Substitutions in a nanobody against a Synechococcales acetyltransferase

The target was an acetyltransferase from Synechococcales: MTEQTSQAPSIEELIETITELTAYRERLFDDVVGLGKKLRLSQKKIDATIKEHPELTRIDEILTQLKLQRDTQESQA

The binder started as this nanobody, numbered sequentially along its chain: EVQLVESGGGLVQTGGSLRLSCTASGSLLLFSYAGWYRQVPGTQYELVAGIRFSGRTKYEDSVKGRFTISRDNAKNTLYLQMNSLKPEDTGMYYCAGRHILLGSTSWGQGTQVTVSS

Predicted starting complex, target first:
Amino acid sequence: MTEQTSQAPSIEELIETITELTAYRERLFDDVVGLGKKLRLSQKKIDATIKEHPELTRIDEILTQLKLQRDTQESQA
Amino acid sequence: EVQLVESGGGLVQTGGSLRLSCTASGSLLLFSYAGWYRQVPGTQYELVAGIRFSGRTKYEDSVKGRFTISRDNAKNTLYLQMNSLKPEDTGMYYCAGRHILLGSTSWGQGTQVTVSS
């Protein structure tokens, strides 16, 4: 039997992951806005594109869960 | 719960190329990191190349400049482009990823890469 087991992320790992994913989200958001401006879309259309963007939506869902998990682990420590 | 299926292995001559694929049954963004590992008979698993969800990559020193890890998040597929293959690259190659919320690691079944002289 190996000593390596699957373990939930530590609080430190959660914080690092949240930071990294947040930075990645910001880059993706800026790219979407930038493309919209390059294509001369109205601000209303750019806002709709952001709201409907599948990857941004999924990242936001993951961030919500990561932050909840961090807060839960901190309350148990 | 996320399944990983590798493909693209085979027999190739020294100096040749192969492209490995790893298709996930769910979103690759559910992995905090994913990568390719290999096992040469009689040895332990070693990381060949890895990619974090942010896109940052790492490579084993012996494959730098020859192998490239990439992904397509829309297709939930991880790739390993292997160029300038050498006999010492022979081994079983596995795709693996660590779940961003659960911390558990999922492994594929492996695909054999054999590099002949």
């Amino acid at each position: 039997m190996t000593e390596q087991t699957s373990q939930a992320p530590s609080i430190e790992e959660l914080i690092e992951t949240i930071t990294e994913l947040t930075a990645y989200r910001e880059r993706l958001f800026d790219d979407v806005v930038g493309l919209g401006k390059k294509l001369r879309l109205s601000q209303k259309k750019i806002d709709a594109t952001i709201k409907e963007h599948p990857e941004l939506t999924r990242i936001d869902e993951i961030l919500t869960q990561l932050k909840l998990q961090r807060d839960t682990q901190e309350s148990q420590a | 719960e996320v399944q990983l299926v590798e493909s693209g292995g085979g027999l190739v001559q020294t100096g040749g190329s192969l492209r490995l694929s790893c298709t996930a049954s769910g979103s690759l963004l559910l992995f905090s990191y994913a990568g390719w590992y290999r096992q040469v008979p009689g040895t332990q698993y070693e990381l060949v190349a890895g990619i974090r969800f942010s896109g940052r990559t790492k490579y084993e020193d012996s494959v730098k400049g020859r192998f490239t890890i990439s992904r397509d998040n829309a297709k939930n597929t991880l790739y390993l482009q292997m160029n300038s293959l050498k006999p010492e690259d022979t081994g079983m190659y596995y795709c693996a990823g660590r779940h961003i919320l659960l911390g558990s690691t999922s492994w594929g079944q492996g695909t054999q890469v054999t590099v002949s002289s």

All structures and effects on binding were computed predictions rather than measurements.

The first design made the binder substitutions L29K/L101I. Leu29 in CDR1 had rested against the target's Glu55, and Leu101 in CDR3 against its Gln65 and Leu66. Carrying this pair, the binder was predicted to bind worse than the start, which remained the working design. No reliable pose emerged, but a new charge or altered branching may have disturbed the packing.

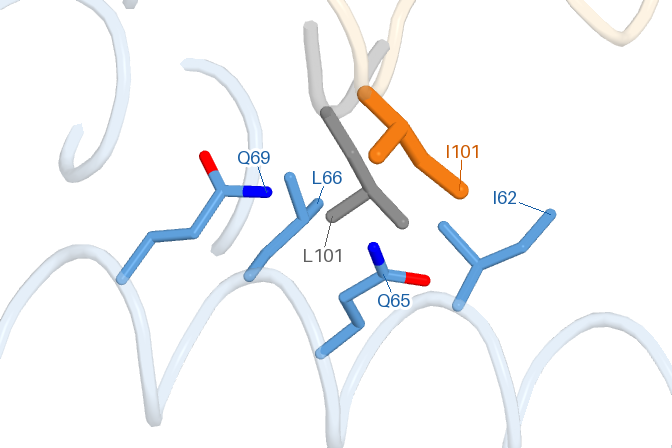
L101I by target Ile62, Gln65, Leu66 and Gln69, with the old side chain gray, the new one orange and target residues blue. Here and below, any dashes link polar atoms that lie close in one sampled model; the description keeps to bonds found in a majority of the models.

L29S/S104T shortened the leucine beside target Glu55 and enlarged CDR3's Ser104, which lay against target Ser6. It seemed from the prediction that this left affinity lower. The binder's placement was uncertain, though serine would offer much less nonpolar surface than leucine.

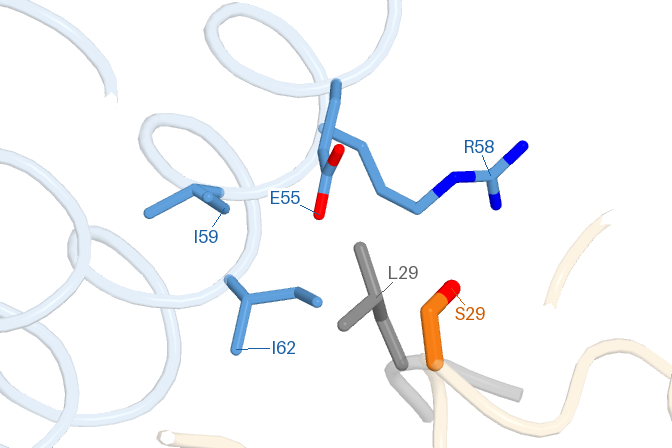
L29S by target Glu55, Arg58, Ile59 and Ile62.

S54P/G103R replaced Ser54 in CDR2, hydrogen-bonded to target Glu20, and Gly103 in CDR3, which grazed target Gln7 and Pro9. With these substitutions, the modelled complex seemed far more loosely bound and had no dependable pose. Proline removes a hydrogen-bond donor and arginine needs much more room than glycine, so either could have upset its loop.

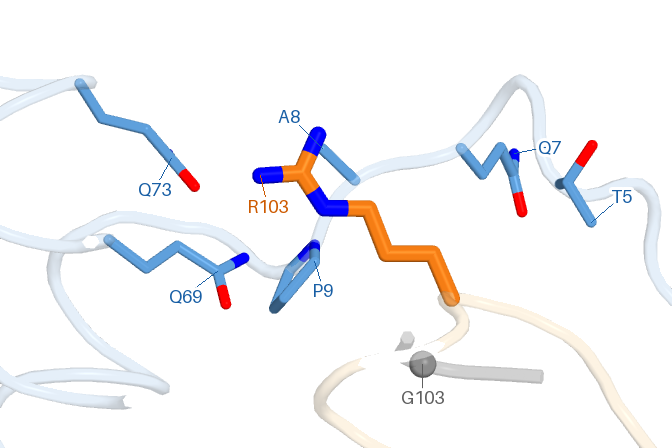
G103R by target Gln7, Ala8, Pro9 and Gln69.

S32P/K58N changed a CDR1 serine and a CDR2 lysine, neither in steady contact with the target. Afterward, the binder showed approximate parity in predicted affinity with the working design, which was retained. Pro32 met target Thr17 and binder Leu29 reached target Ile59, but hydrogen bonds to target Glu20 and Gln69 disappeared. Gains and losses may have cancelled.

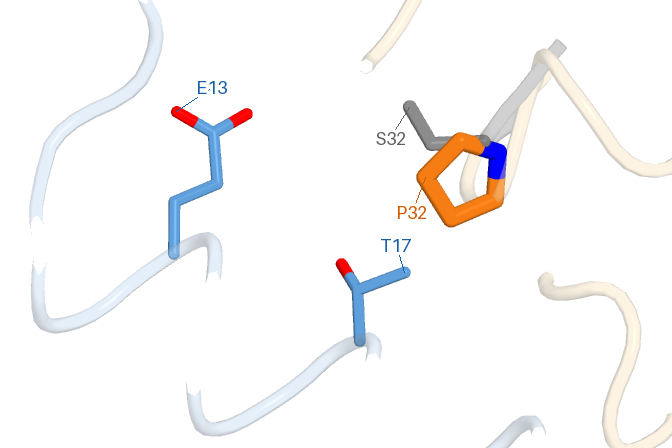
S32P by target Glu13 and Thr17.

L29R/L102V altered the leucine at target Glu55 and CDR3's Leu102, which skimmed the target loop from Gln7 to Pro9. Carrying both, the binder was expected to bind worse. Arginine might look like a natural partner for glutamate, but no trustworthy pose supported that pairing.

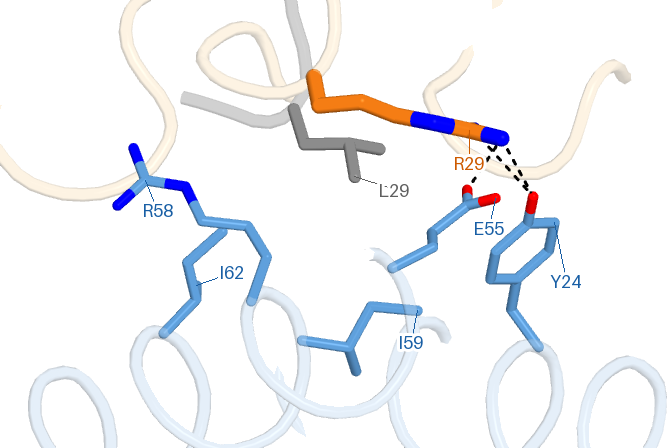
L29R by target Tyr24, Glu55, Arg58, Ile59 and Ile62.

F53N/G103L removed the CDR2 ring lying across target Thr17, Glu20 and Leu21, and added bulk at the glycine near target Pro9. This appeared to leave computed affinity lower. The new contacts were unresolved, although a small polar asparagine would probably cover that helix less well than phenylalanine.

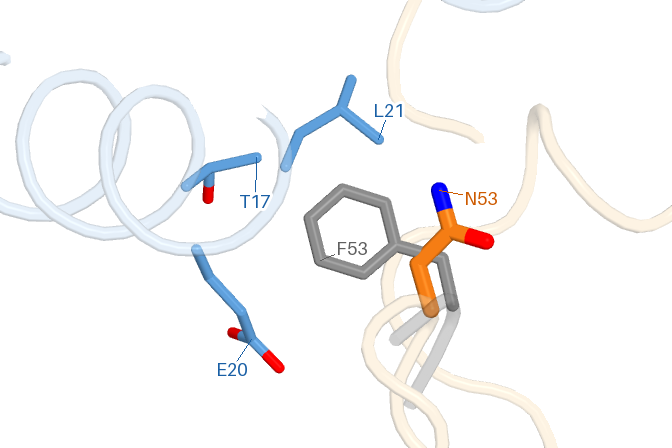
F53N, laid onto the earlier design's pose, by target Thr17, Glu20 and Leu21.

R52N/F53M exchanged the same ring and its neighbor Arg52, which formed a salt bridge with target Glu20. With this pair, the predicted complex seemed more loosely bound. The binder could not be placed with confidence, and losing the charge could not be separated from losing the ring.

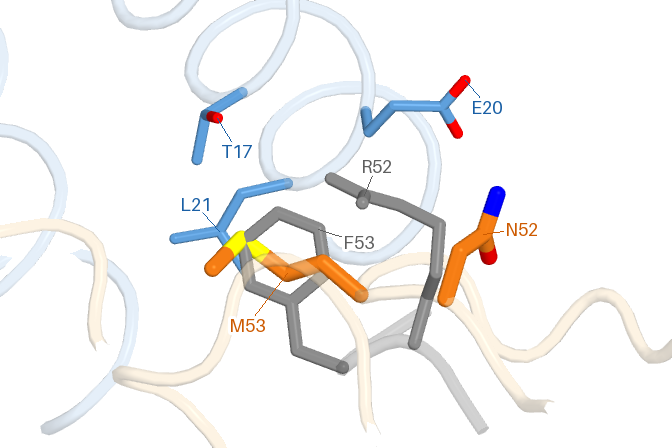
R52N/F53M by target Thr17, Glu20 and Leu21.

L101F/L102T changed adjacent CDR3 leucines, the first against target Gln65 and Leu66, the second at the fringe of the target loop. After these substitutions, the binder showed a large gain in predicted affinity and became the working design. Phe101 kept the old contacts, including a backbone hydrogen bond to target Gln69, and also reached target Ile62, while Thr102 stayed peripheral. Framework Asn73 gained a hydrogen bond to target Tyr24, although some contacts elsewhere lapsed, including binder Ile100's with target Ile62. The broader ring plausibly suited this nonpolar stretch of helix, but it was not tested alone.

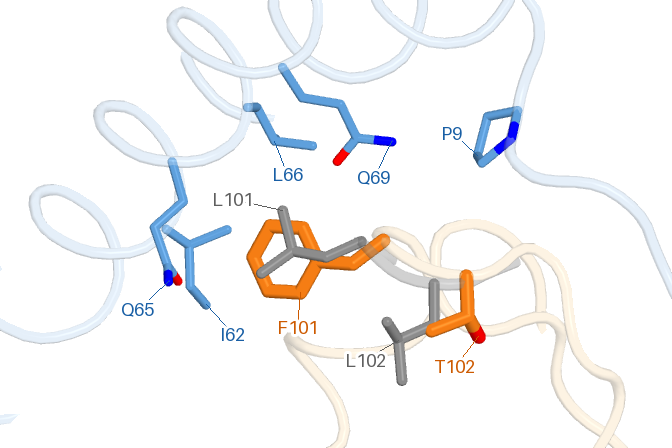
L101F/L102T by target Pro9, Ile62, Gln65, Leu66 and Gln69.

S32Y/T105N replaced Ser32, only lightly touching target Glu13 and Thr17, and CDR3's Thr105, which had no stable partner. Carrying them, the binder was predicted to bind far worse than the new working design. No clear pose was found, but tyrosine may have been too large for the space beside the helix.

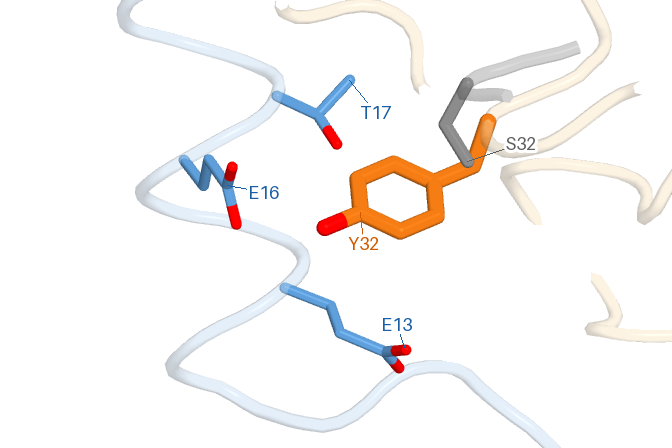
S32Y by target Glu13, Glu16 and Thr17.

L30V/I100P changed CDR1's Leu30, which brushed target Arg58 and Ile62, and CDR3's Ile100, seated against target Thr17 and Leu66. It seemed that this left predicted affinity far lower, with no settled pose. Proline could have both removed packing and bent CDR3, though valine may have contributed.

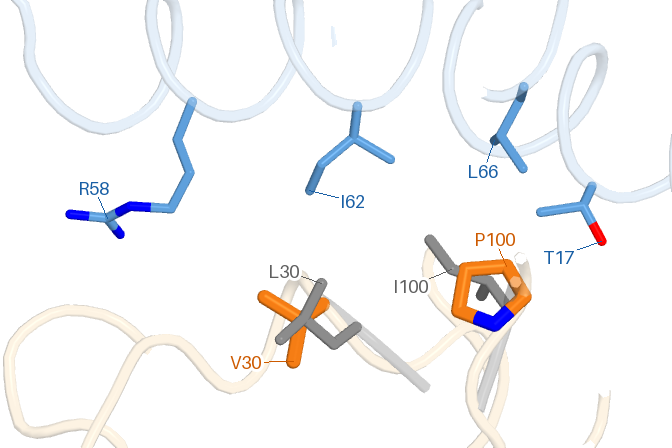
L30V/I100P by target Thr17, Arg58, Ile62 and Leu66.

L28M/S104T involved CDR1's Leu28, without a lasting target contact, and Ser104, now just grazing target Ser6. With both, the modelled complex seemed about as tightly bound, and neither was kept. The new residues stayed similarly peripheral, while binder Arg56 lost a salt bridge to target Glu20. This tolerance of Thr104 suggested that L29S had caused the second design's loss, although the background differed.

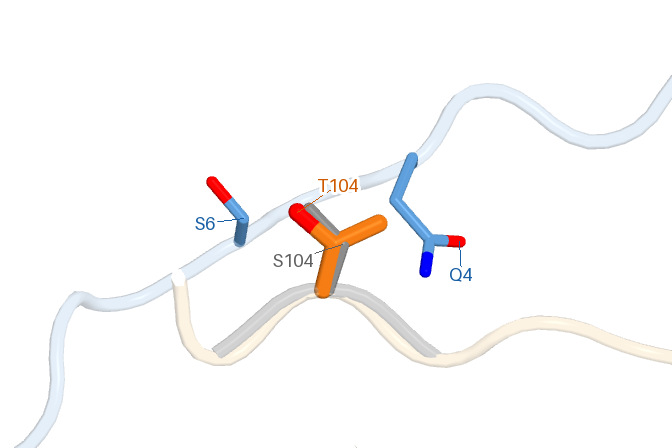
S104T by target Gln4 and Ser6.

L30S/F101L made the leucine near target Arg58 polar and returned Phe101, lying on target Ile62, Gln65 and Leu66, to leucine. Afterward, the binder showed a large loss in computed affinity. Ser30 hydrogen-bonded to target Arg58, but Leu101 fell short of target Ile62, binder Phe53 shifted, and the hydrogen bond to target Tyr24 vanished. A new polar contact apparently could not make up for reduced nonpolar coverage.

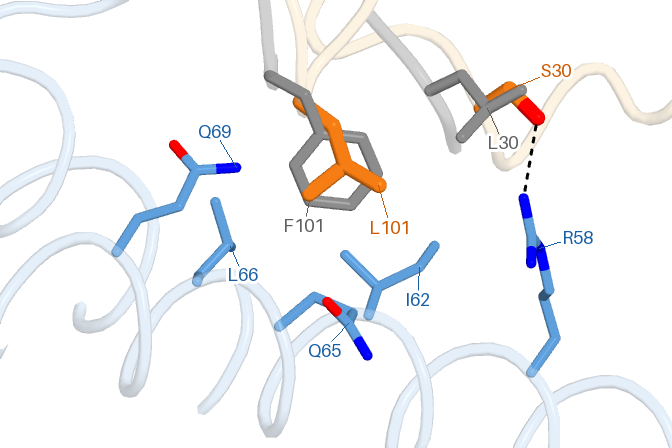
L30S/F101L by target Arg58, Ile62, Gln65, Leu66 and Gln69.

R52Y/F53Y replaced Arg52, by then salt-bridged to target Glu16 and Glu20, and Phe53, resting on target Thr17 and Leu21. Carrying the two tyrosines, the binder was expected to bind far worse. Tyr53 preserved the ring's contacts and added target Glu20, but Tyr52 hardly reached that glutamate, and binder Ser54 no longer lay against it. Losing the salt bridges with little in return may have been the cost, as may the added hydroxyl at position 53.

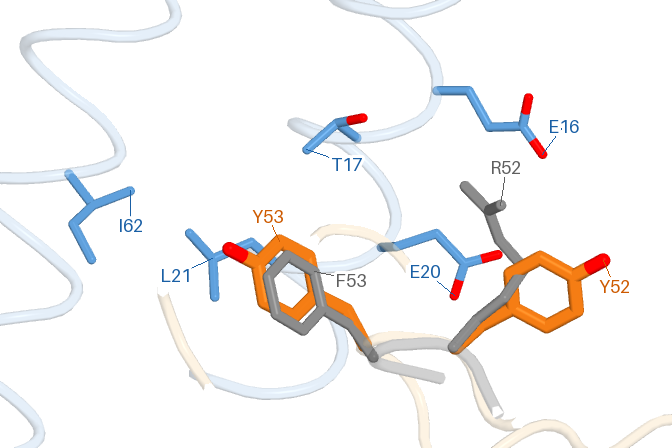
R52Y/F53Y by target Glu16, Thr17, Glu20 and Leu21.

L29H/T102V changed Leu29, now nestled against target Arg58 and Ile59, and Thr102 at the edge of the target loop. This appeared to leave predicted affinity far lower, and the pose was unreliable. Every more polar replacement for Leu29 had accompanied a loss, suggesting a nonpolar site, though Val102 had also appeared in two losses.

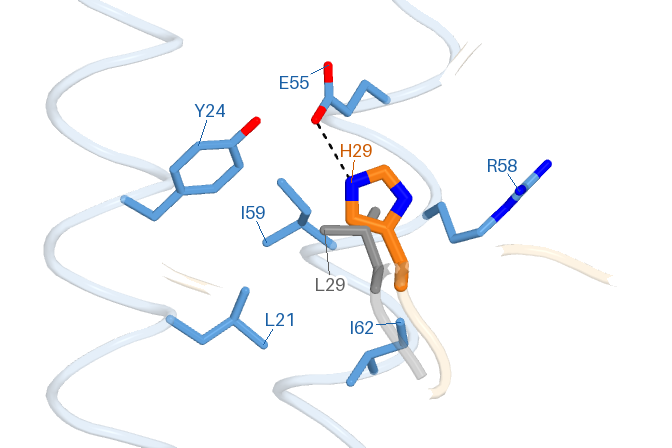
L29H by target Tyr24, Arg58, Ile59 and Ile62.

S32N/R52P altered the serine close to target Glu13 and Thr17 and the arginine paired with target Glu16 and Glu20. With these substitutions, the modelled complex seemed more tightly bound, and this became the working design. Pro52 scarcely touched target Glu20, but Asn32 settled against it, and binder Ser54 gained side-chain and backbone hydrogen bonds to it. Arg52's salt bridges were therefore dispensable, perhaps because other polar groups now engaged the glutamate.

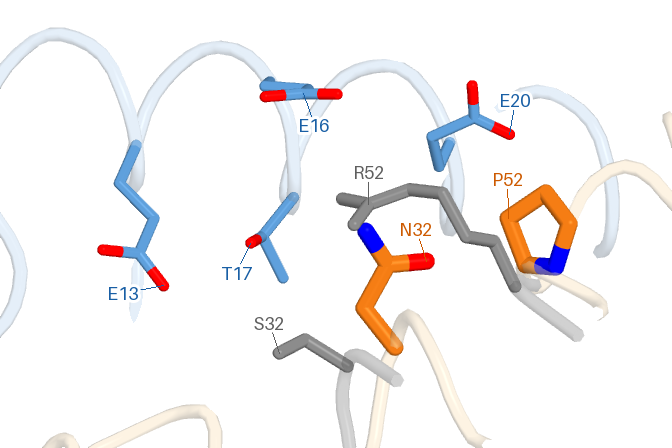
S32N/R52P by target Glu13, Glu16, Thr17 and Glu20.

S54G/I100L removed the hydroxyl bonded to target Glu20 and reshaped the isoleucine on target Thr17 and Leu66. After this, the binder showed a large loss in predicted affinity. Gly54 kept only a backbone hydrogen bond to target Arg27, Leu100 made merely glancing contacts, and binder Leu29 and Asn32 lost packing. Both the hydroxyl and isoleucine's exact shape may have mattered.

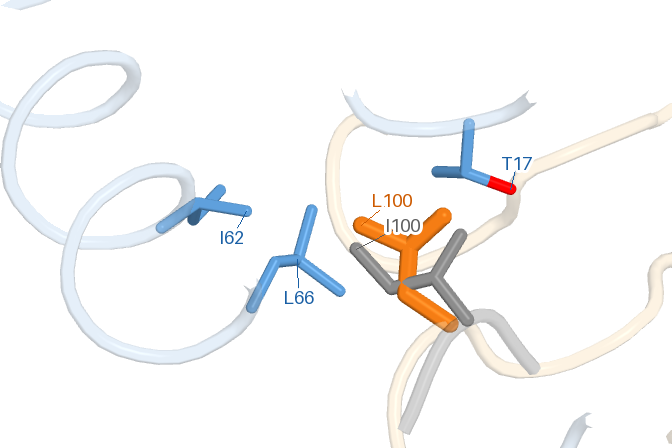
I100L by target Thr17, Ile62 and Leu66.

A34L/P52K changed CDR1's Ala34, with no consistent target contact, and the proline at the margin of target Glu20. Carrying both, the binder was predicted to bind better, and they were kept. Lys52 formed a salt bridge with target Glu16 and lay along Glu20, while binder Leu29 reached target Tyr24. A flexible positive side chain plausibly suited this acidic helix face. Leu34 did not engage the target, so contacts could not explain any part it played.

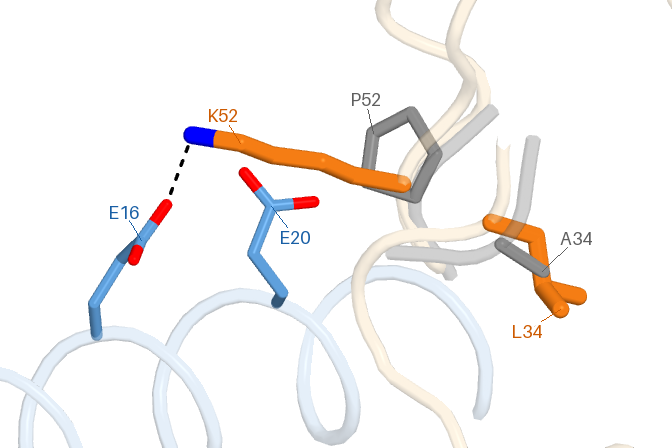
A34L/P52K by target Glu16 and Glu20.

The best design overall carried S32N/A34L/R52K/L101F/L102T and was predicted to bind far better than the start: EVQLVESGGGLVQTGGSLRLSCTASGSLLLFNYLGWYRQVPGTQYELVAGIKFSGRTKYEDSVKGRFTISRDNAKNTLYLQMNSLKPEDTGMYYCAGRHIFTGSTSWGQGTQVTVSS

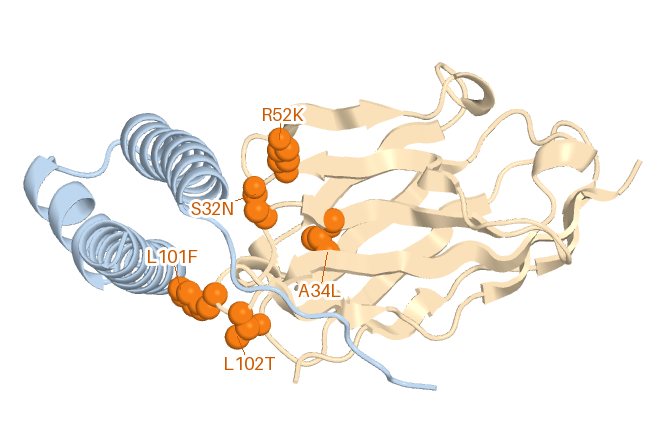
The final complex, with the target pale blue, the binder pale orange and side chains that differ from the start as orange spheres.

The predictions favored nonpolar side chains on the target's helices: Leu29 against target Tyr24, Arg58, Ile59 and Ile62, Phe53 against target Glu20 and Leu21, Ile100 against target Thr17 and Leu66, and Phe101 against target Ile62, Gln65 and Leu66. They also favored positive partners for the target's Glu13, Glu16 and Glu20, supplied by binder Arg98, Lys52 and Arg56 respectively. Small polar residues completed the interface, with binder Asn32 and Ser54 at target Glu20 and binder Asn73 at target Tyr24.

Because substitutions came in pairs, lessons about single positions remained inferences. Within that limit, the predictions disfavored polar or charged residues at binder position 29, shrinking Leu30, a large ring at 32, bulk at Gly103, and the replacements tried for Phe53, Ser54 and Ile100, even the conservative ones.